# Side-chain chemistry of a minibinder against a G3E family GTPase

An exposed protein strand poses two chemical problems: its backbone needs hydrogen-bond partners, and the oily and charged side chains around it need compatible neighbours. The target, a G3E family GTPase from Nostocales, presents such a site to a 71-residue minibinder made of one strand and two helices. All structures and binding outcomes here are computed, not measured.

Target sequence: MNIPKITVVAGLAGAGKTTWITQQIACSDNTTSNILYFSPGTGNVPIDQTRIKSEYPTVKVFGDGQEVEFLNQLSTADAVYIELGFYLELNAITPILDNLSYRAIAQGAAPYRNIAILPPHLQDYEYHTWAEEIKPGAAIDISITPTQLWRVPTTGQVIDEDSLHEFCYEITHGAYGQVSRAKAIFDVADGRSLYADFTLGVPATDC

Starting binder: QEKYFEIEIPKGEIKKFKKKLKEKSEELKKELKELIKKSKDEGGDDIKEIKNYIASMKLKLLIIRNFLKKI

In silico complex, binder last:
């Protein structure tokens, strides 16, 4: 009977979630063990998946849109790491986590662990009530964290490229005040989809 | 597929952000009004470019309004 060790990792952007996961993989038998990595809430930007796959080619990686493939691999896994994207609200992941708990219990496996990687001085953040274990992460400026995340649907909406560049420029240059993170995908009138990703202190990414 | 605009704002910046969103929202409404008026006065080939820009400004305004409701 294969009983995977499932670890769910949350935390703020830049807190060190992926680094912590790579340290766990490095300390394990990662060349002969069947390890899965699932990063929901990262959208079309598989940066963390690419990092994991590059460093540990035998690890199987999954992202948004691959939930069924991920769930089908659980019965053969020795270890599973689920990294929650910074845009992912905990309520949005609950159905997947409930499914994991049900499948694990039905197969005689232990339930998953909830771990949060948080700045050492942060208090009363939503992950403090969700997590079973808190691990110290990077000492991020508390005035930026805790934060509020908002998501607005843009499906079916089209923007012209110049207007998109103007909007991205405004966001990244403080026209609205200090934005710690922004992530967006927009459809452009010529049929392309453009991706924008901004993290405070990191140059914006355009497609 | 589902598309989103997501932002994360430090708790200490929320009031300033909300104030600037309100100011930008009013500015965009005024600009949008002028563009719609211009689109009724214009004919020929320029109408498509004006309509595309109107749609883009409506999207920006939609995004700003939705954030204002949640903030």
């Amino acid at each position: 009977m294969n009983i995977p060790k499932i670890t769910v990792v949350a935390g703020l952007a830049g807190a060190g979630k992926t680094t912590w996961i790579t340290q766990q993989i490095a300390c394990s038998d990662n060349t002969t063990s069947n390890i899965l990595y699932f990063s929901p809430g990262t959208g079309n930007v598989p940066i963390d998946q690419t990092r994991i796959k590059s460093e540990y080619p035998t690890v199987k990686v999954f992202g948004d849109g691959q939930e069924v493939e991920f769930l089908n691999q659980l019965s053969t896994a020795d270890a599973v790491y689920i990294e929650l994207g910074f845009y992912l609200e905990l309520n949005a992941i609950t159905p997947i986590l409930d499914n994991l708990s049900y499948r694990a219990i039905a197969q005689g496996a232990a339930p998953y662990r909830n771990i949060a990687i948080l700045p050492p001085h942060l208090q009363d953040y939503e992950y403090h009530t969700w997590a079973e274990e808190i691990k110290p992460g990077a000492a991020i400026d508390i005035s930026i964290t805790p934060t509020q995340l908002w998501r607005v649907p843009t499906t079916g909406q089209v923007i012209d490229e110049d207007s998109l560049h103007e909007f991205c420029y405004e966001i990244t240059h403080g026209a609205y005040g200090q934005v710690s993170r922004a992530k967006a995908i927009f459809d452009v009138a010529d049929g392309r989809s453009l991706y924008a990703d901004f993290t405070l202190g990191v140059p914006a990414t355009d497609c | 597929q589902e598309k989103y605009f997501e932002i994360e704002i430090p708790k200490g910046e929320i009031k300033k952000f909300k104030k600037k969103l309100k100011e930008k929202s009013e500015e965009l409404k005024k600009e949008l009004k002028e563009l719609i008026k211009k689109s009724k006065d214009e004919g020929g080939d320029d109408i498509k470019e004006i309509k595309n820009y109107i749609a883009s400004m409506k999207l920006k305004l939609l995004i700003i309004r939705n954030f204002l409701k949640k903030i």

Each mutant is made from the working design, the best so far. Residues numbered above 71 are the target's, and lower numbers are the binder's unless stated otherwise.

## Phenylalanine 17 to tyrosine, alanine 55 to threonine

Phe17, in the first helix, rests against Tyr176, while Ala55, in the second, grazes Val158. The mutant's predicted affinity decreases. It cannot be placed reliably on the target, so no contacts explain the loss.

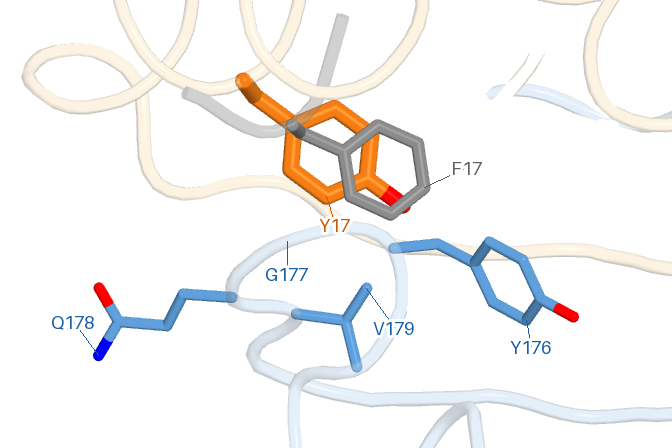
Phenylalanine 17 to tyrosine near Tyr176 and Gln178, with the old side chain gray, the new orange and the target's residues blue. In every panel, a dashed line is a polar contact in that particular model; a bond that most other predictions lack is treated as absent in the text.

## Phenylalanine 17 to leucine, lysine 24 to glutamate

Both first-helix residues touch Tyr176, and Lys24 forms a salt bridge with Glu170. In this model, the changes appear to leave the binder worse at binding. The geometry is uncertain, but Glu24 could repel Glu170.

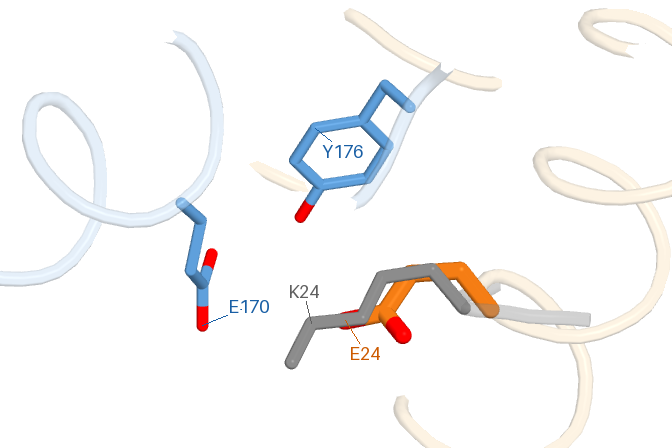
Lysine 24 to glutamate, with Glu170 and Tyr176.

## Isoleucine 9 to asparagine, asparagine 52 to histidine

Ile9, in the strand, lies against Trp150 and pairs with the Gln148 backbone; Asn52, in the second helix, brushes Asp160. Versus the working design, this mutant is probably the weaker binder. Asn9 hydrogen-bonds to Trp150 and Gln178, and His52 to Asp160, which loses its bonds to Ser56. The new polar contacts may not repay the lost hydrophobic packing.

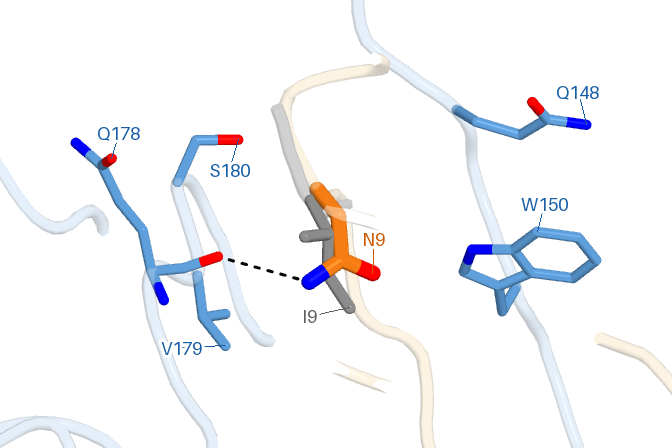
Isoleucine 9 to asparagine, with Gln148, Trp150 and Gln178.

## Lysine 24 to valine, isoleucine 71 to tryptophan

Lys24 pairs with Glu170, and the terminal Ile71 touches Trp150. Due to these changes, the modelled interaction is undermined. Val24 retains Tyr176 but loses the salt bridge, while Trp71 meets Trp150 and Ile14 leaves it. Either loss could be responsible.

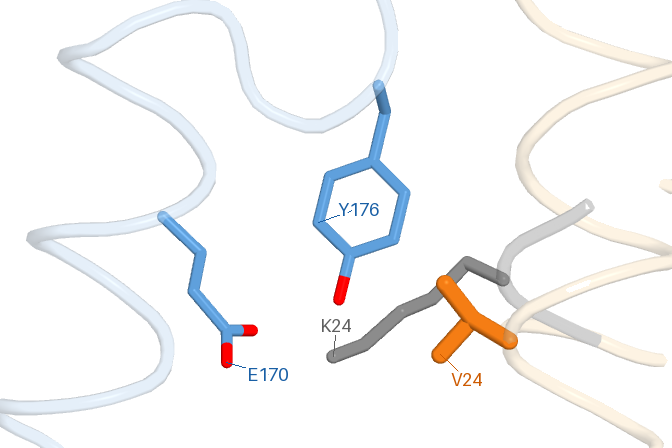
Lysine 24 to valine, with Glu170 and Tyr176.

## Glutamate 6 to proline, isoleucine 14 to threonine

Glu6, in the strand, forms a salt bridge with Arg151 and pairs with the Lys183 backbone. Ile14, in the first helix, contacts Gln148 and Trp150. Predicted binding worsens, and no dependable arrangement emerges. Proline lacks an amide hydrogen and may interrupt strand pairing, though Thr14 could also contribute.

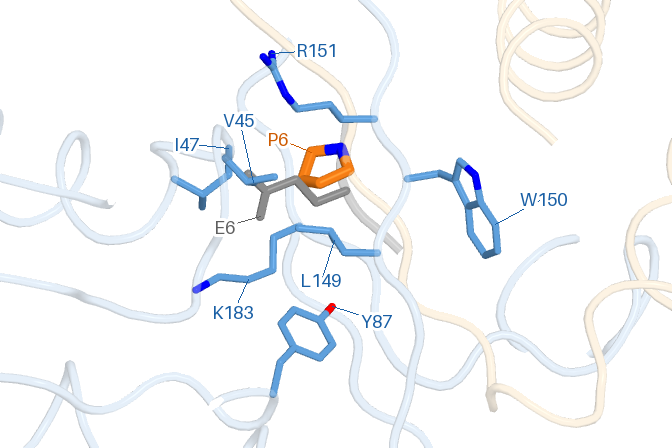
Glutamate 6 to proline, with Leu149, Arg151 and Lys183.

## Glutamate 6 to lysine, tyrosine 53 to serine

Glu6 offsets the charge of Arg151, whereas Tyr53, in the second helix, only skims Asp160, Ser163 and Glu166. The computed effect on binding is unfavorable. Without a trustworthy structure, repulsion between Lys6 and Arg151 remains a conjecture.

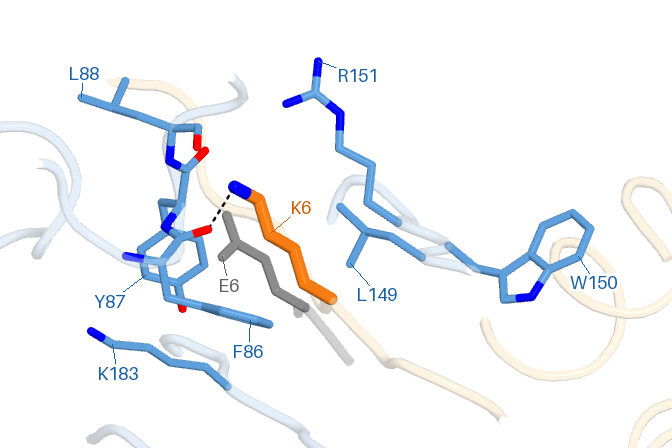
Glutamate 6 to lysine, with Arg151 and Lys183.

## Tyrosine 4 to asparagine, lysine 60 to leucine

Tyr4, in the strand, covers Arg151 and Pro153. Lys60, in the second helix, bridges Glu166 and Glu170 and touches Phe167. Predicted affinity is roughly maintained, and the starting sequence remains the working design. Asn4 loses Pro153, while Leu60 contacts Ile159 and Phe167, perhaps compensating for the missing salt bridges.

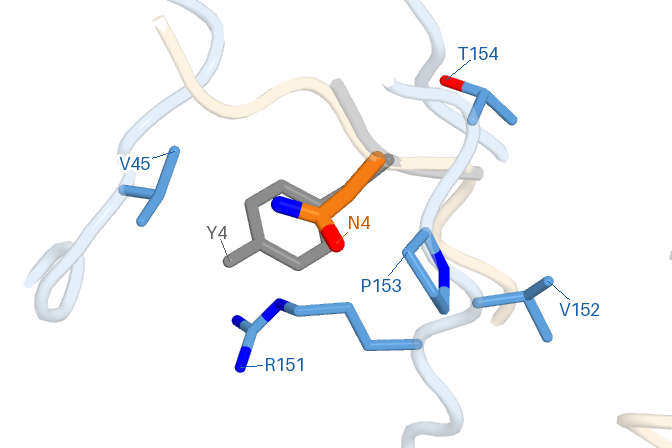
Tyrosine 4 to asparagine, with Arg151, Pro153 and Thr154.

## Phenylalanine 17 to asparagine, asparagine 52 to aspartate

Phe17 leans on Tyr176, and Asn52 scarcely reaches Asp160. In this model, the changes appear to leave the binder better at binding, and both are carried forward. Asn17 settles against Gly177 and Gln178, hydrogen-bonding to the latter's backbone, while Asp52 stays peripheral. An amide satisfying this loop's backbone is a plausible cause, although neither change is tested alone.

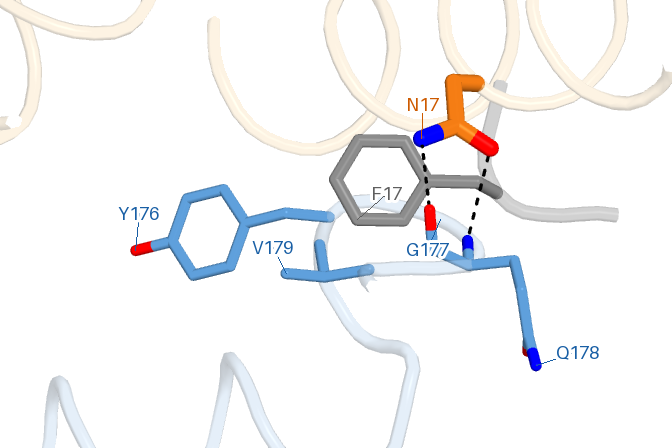
Phenylalanine 17 to asparagine, with Tyr176, Gly177 and Gln178.

## Phenylalanine 5 to methionine, glutamate 8 to histidine

In the strand, Phe5 sits among Phe167, Ile171, Ala184 and Phe186, and Glu8 contacts Tyr87, Leu149 and Arg181. Versus the working design, this mutant is probably the stronger binder, and it takes over that role. Met5 retains Phe167 and Ala184, His8 retains Leu149 and Arg181, and both preserve backbone pairing. Flexible methionine may fit the hydrophobic pocket more easily, but the contacts do not clearly explain the gain.

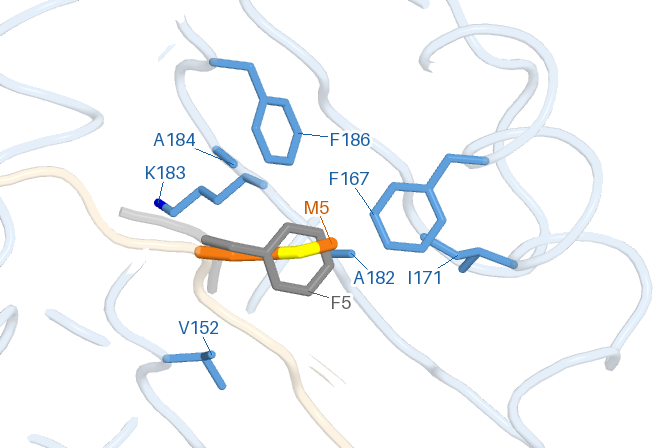
Phenylalanine 5 to methionine, with Phe167, Ile171, Ala184 and Phe186.

## Lysine 11 to arginine, leucine 28 to tryptophan

In the first helix, Lys11 makes a backbone hydrogen bond with Pro146, and Leu28 grazes Tyr176. With these changes, the predicted interaction is weakened. The backbone of Arg11 bonds to Thr147 instead, Trp28 makes little contact, and Lys24 loses its bridge to Glu170. The larger residues may unsettle existing contacts.

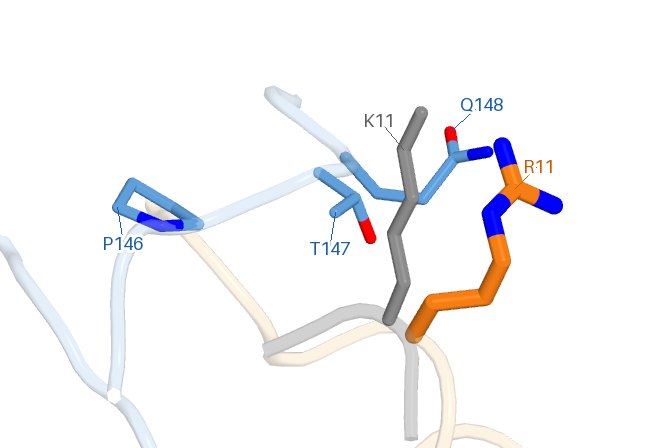
Lysine 11 to arginine, with Pro146, Thr147 and Gln148.

## Glutamate 13 to glutamine, lysine 70 to arginine

Glu13, in the first helix, touches Gln178; Lys70, in the second, lies on Trp150 and bonds to the Arg151 backbone. Predicted binding holds, and neither change is kept. Both new residues preserve the packing, but Arg70 lacks the hydrogen bond, suggesting that it is dispensable.

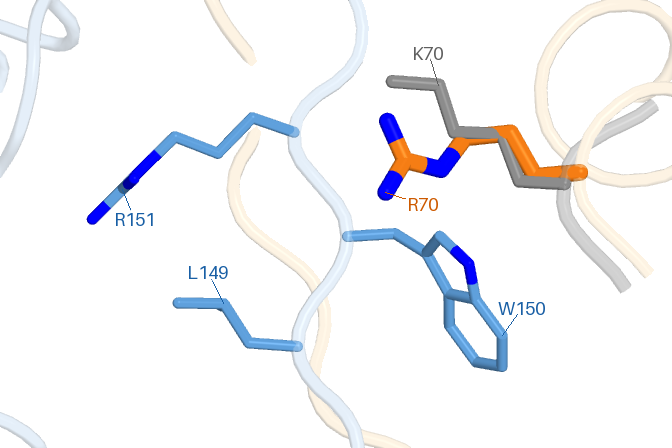
Lysine 70 to arginine, with Trp150 and Arg151.

## Tyrosine 4 to phenylalanine, isoleucine 71 to asparagine

Tyr4 now contacts the target's Val45 and Arg151 through Thr154, while Ile71 rests on Trp150. The computed verdict on binding is favorable, and both changes enter the working design. Phe4 keeps only Pro153, Asn71 hardly reaches Trp150, and Ser56 loses its bonds to Asp160. These sparser contacts do not account for the improvement.

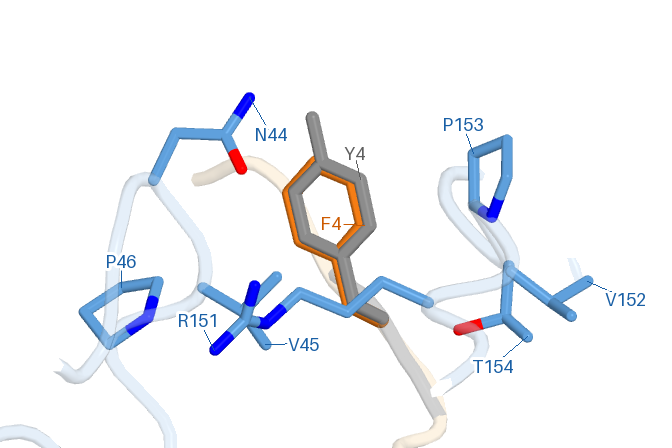
Tyrosine 4 to phenylalanine, with the target's Val45, Arg151 and Pro153.

## Glutamate 2 to glutamine, leucine 62 to arginine

Glu2, in the opening loop, brushes Thr155, and Leu62, in the second helix, contacts Gln157. The mutant's predicted affinity decreases. Gln2 remains marginal and Arg62 still meets Gln157, but Leu59 loses Thr154. The long, charged arginine may disturb neighbouring packing.

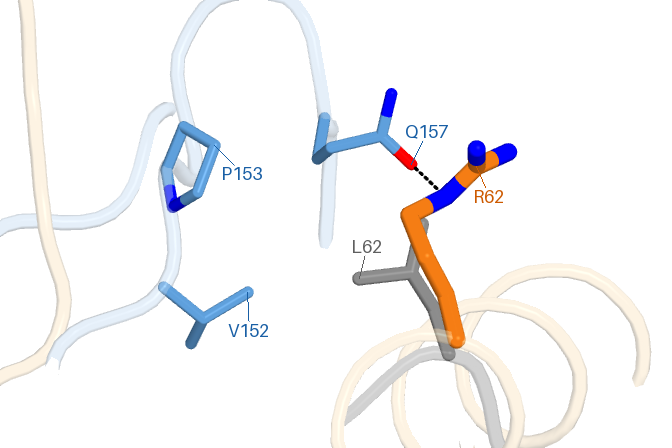
Leucine 62 to arginine, with Val152, Pro153 and Gln157.

## Glutamine 1 to lysine, glutamate 2 to aspartate

Both loop residues only skim Thr155. In this model, the changes appear to leave binding no better or worse, and the working design stands. Lys1 and Asp2 are equally peripheral, which probably explains the tolerance.

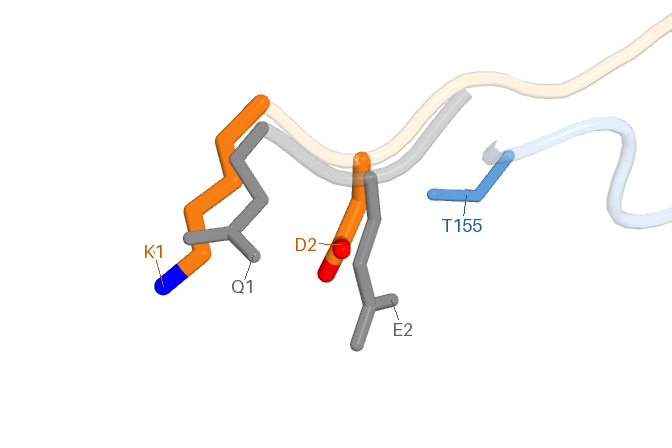
Glutamine 1 to lysine and glutamate 2 to aspartate, with Thr155.

## Glutamate 13 to glutamine, lysine 60 to arginine

Glu13 adjoins Gln178, and Lys60 pairs with Glu166 and Glu170. Versus the working design, this mutant is probably an equally good binder, and it is not adopted. Gln13 keeps its contact, while Arg60 preserves both salt bridges and adds a bond to the Ser163 backbone. Either cation seems to suit this acidic patch.

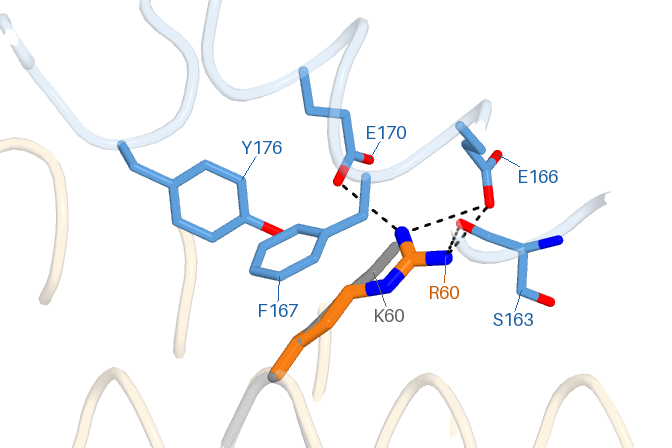
Lysine 60 to arginine, with Ser163, Glu166 and Glu170.

## Lysine 60 to arginine, leucine 62 to arginine

Lys60 engages the two glutamates, and Leu62 lies against Gln157. Due to the paired arginines, the modelled interaction is undermined. Arg60 keeps its bridges and Arg62 hydrogen-bonds to Gln157, but Leu59 again loses Thr154. Arg62 is the likelier cause, since both mutants carrying it fare worse and Arg60 is tolerated elsewhere.

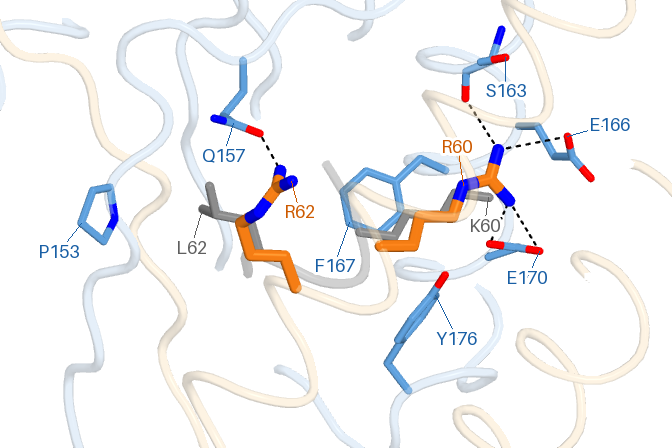
Lysine 60 and leucine 62 to arginine, with Gln157, Glu166 and Glu170.

## The resulting design

The best design carries Phe4, Met5, His8, Asn17, Asp52 and Asn71. It is predicted to bind far better than the start, with a confidently modelled interface. Because the changes arrive in pairs, none earns individual credit.

Final binder: QEKFMEIHIPKGEIKKNKKKLKEKSEELKKELKELIKKSKDEGGDDIKEIKDYIASMKLKLLIIRNFLKKN

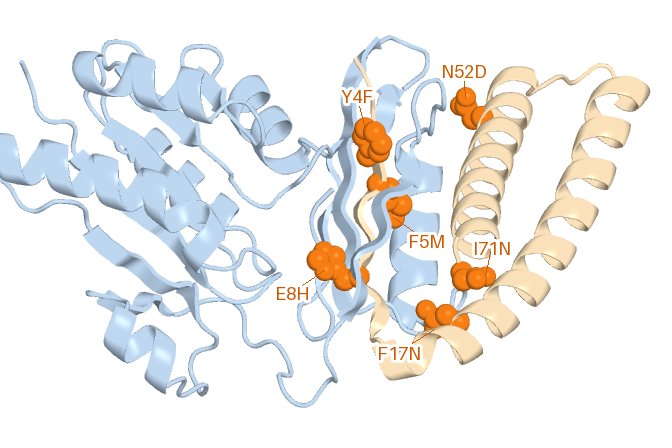
The final complex, with the target pale blue, the binder pale orange and the changed side chains as orange spheres.

## What the target wants from a binder

The predictions favor a strand whose backbone, from positions 5 to 9, pairs with Gln148 to Val152 on one side and Ser180 to Lys183 on the other. The preferred design has hydrophobic residues at 5 and 9 and an acid at 6, near the target's basic residues. Its first helix offers a small amide at 17 to the Gln178 backbone and a cation at 24 to Glu170. Its second lays Leu59, Ile63 and Phe67 across Ile159, Phe167 and Trp150, respectively, although these three binder positions are never varied.

Positions 1, 2, 13, 60 and 70 appear tolerant of the substitutions in the neutral mutants. With the caution that paired changes require, the predictions disfavor proline or lysine at 6, asparagine at 9, loss of the positive charge at 24, and arginine at 62.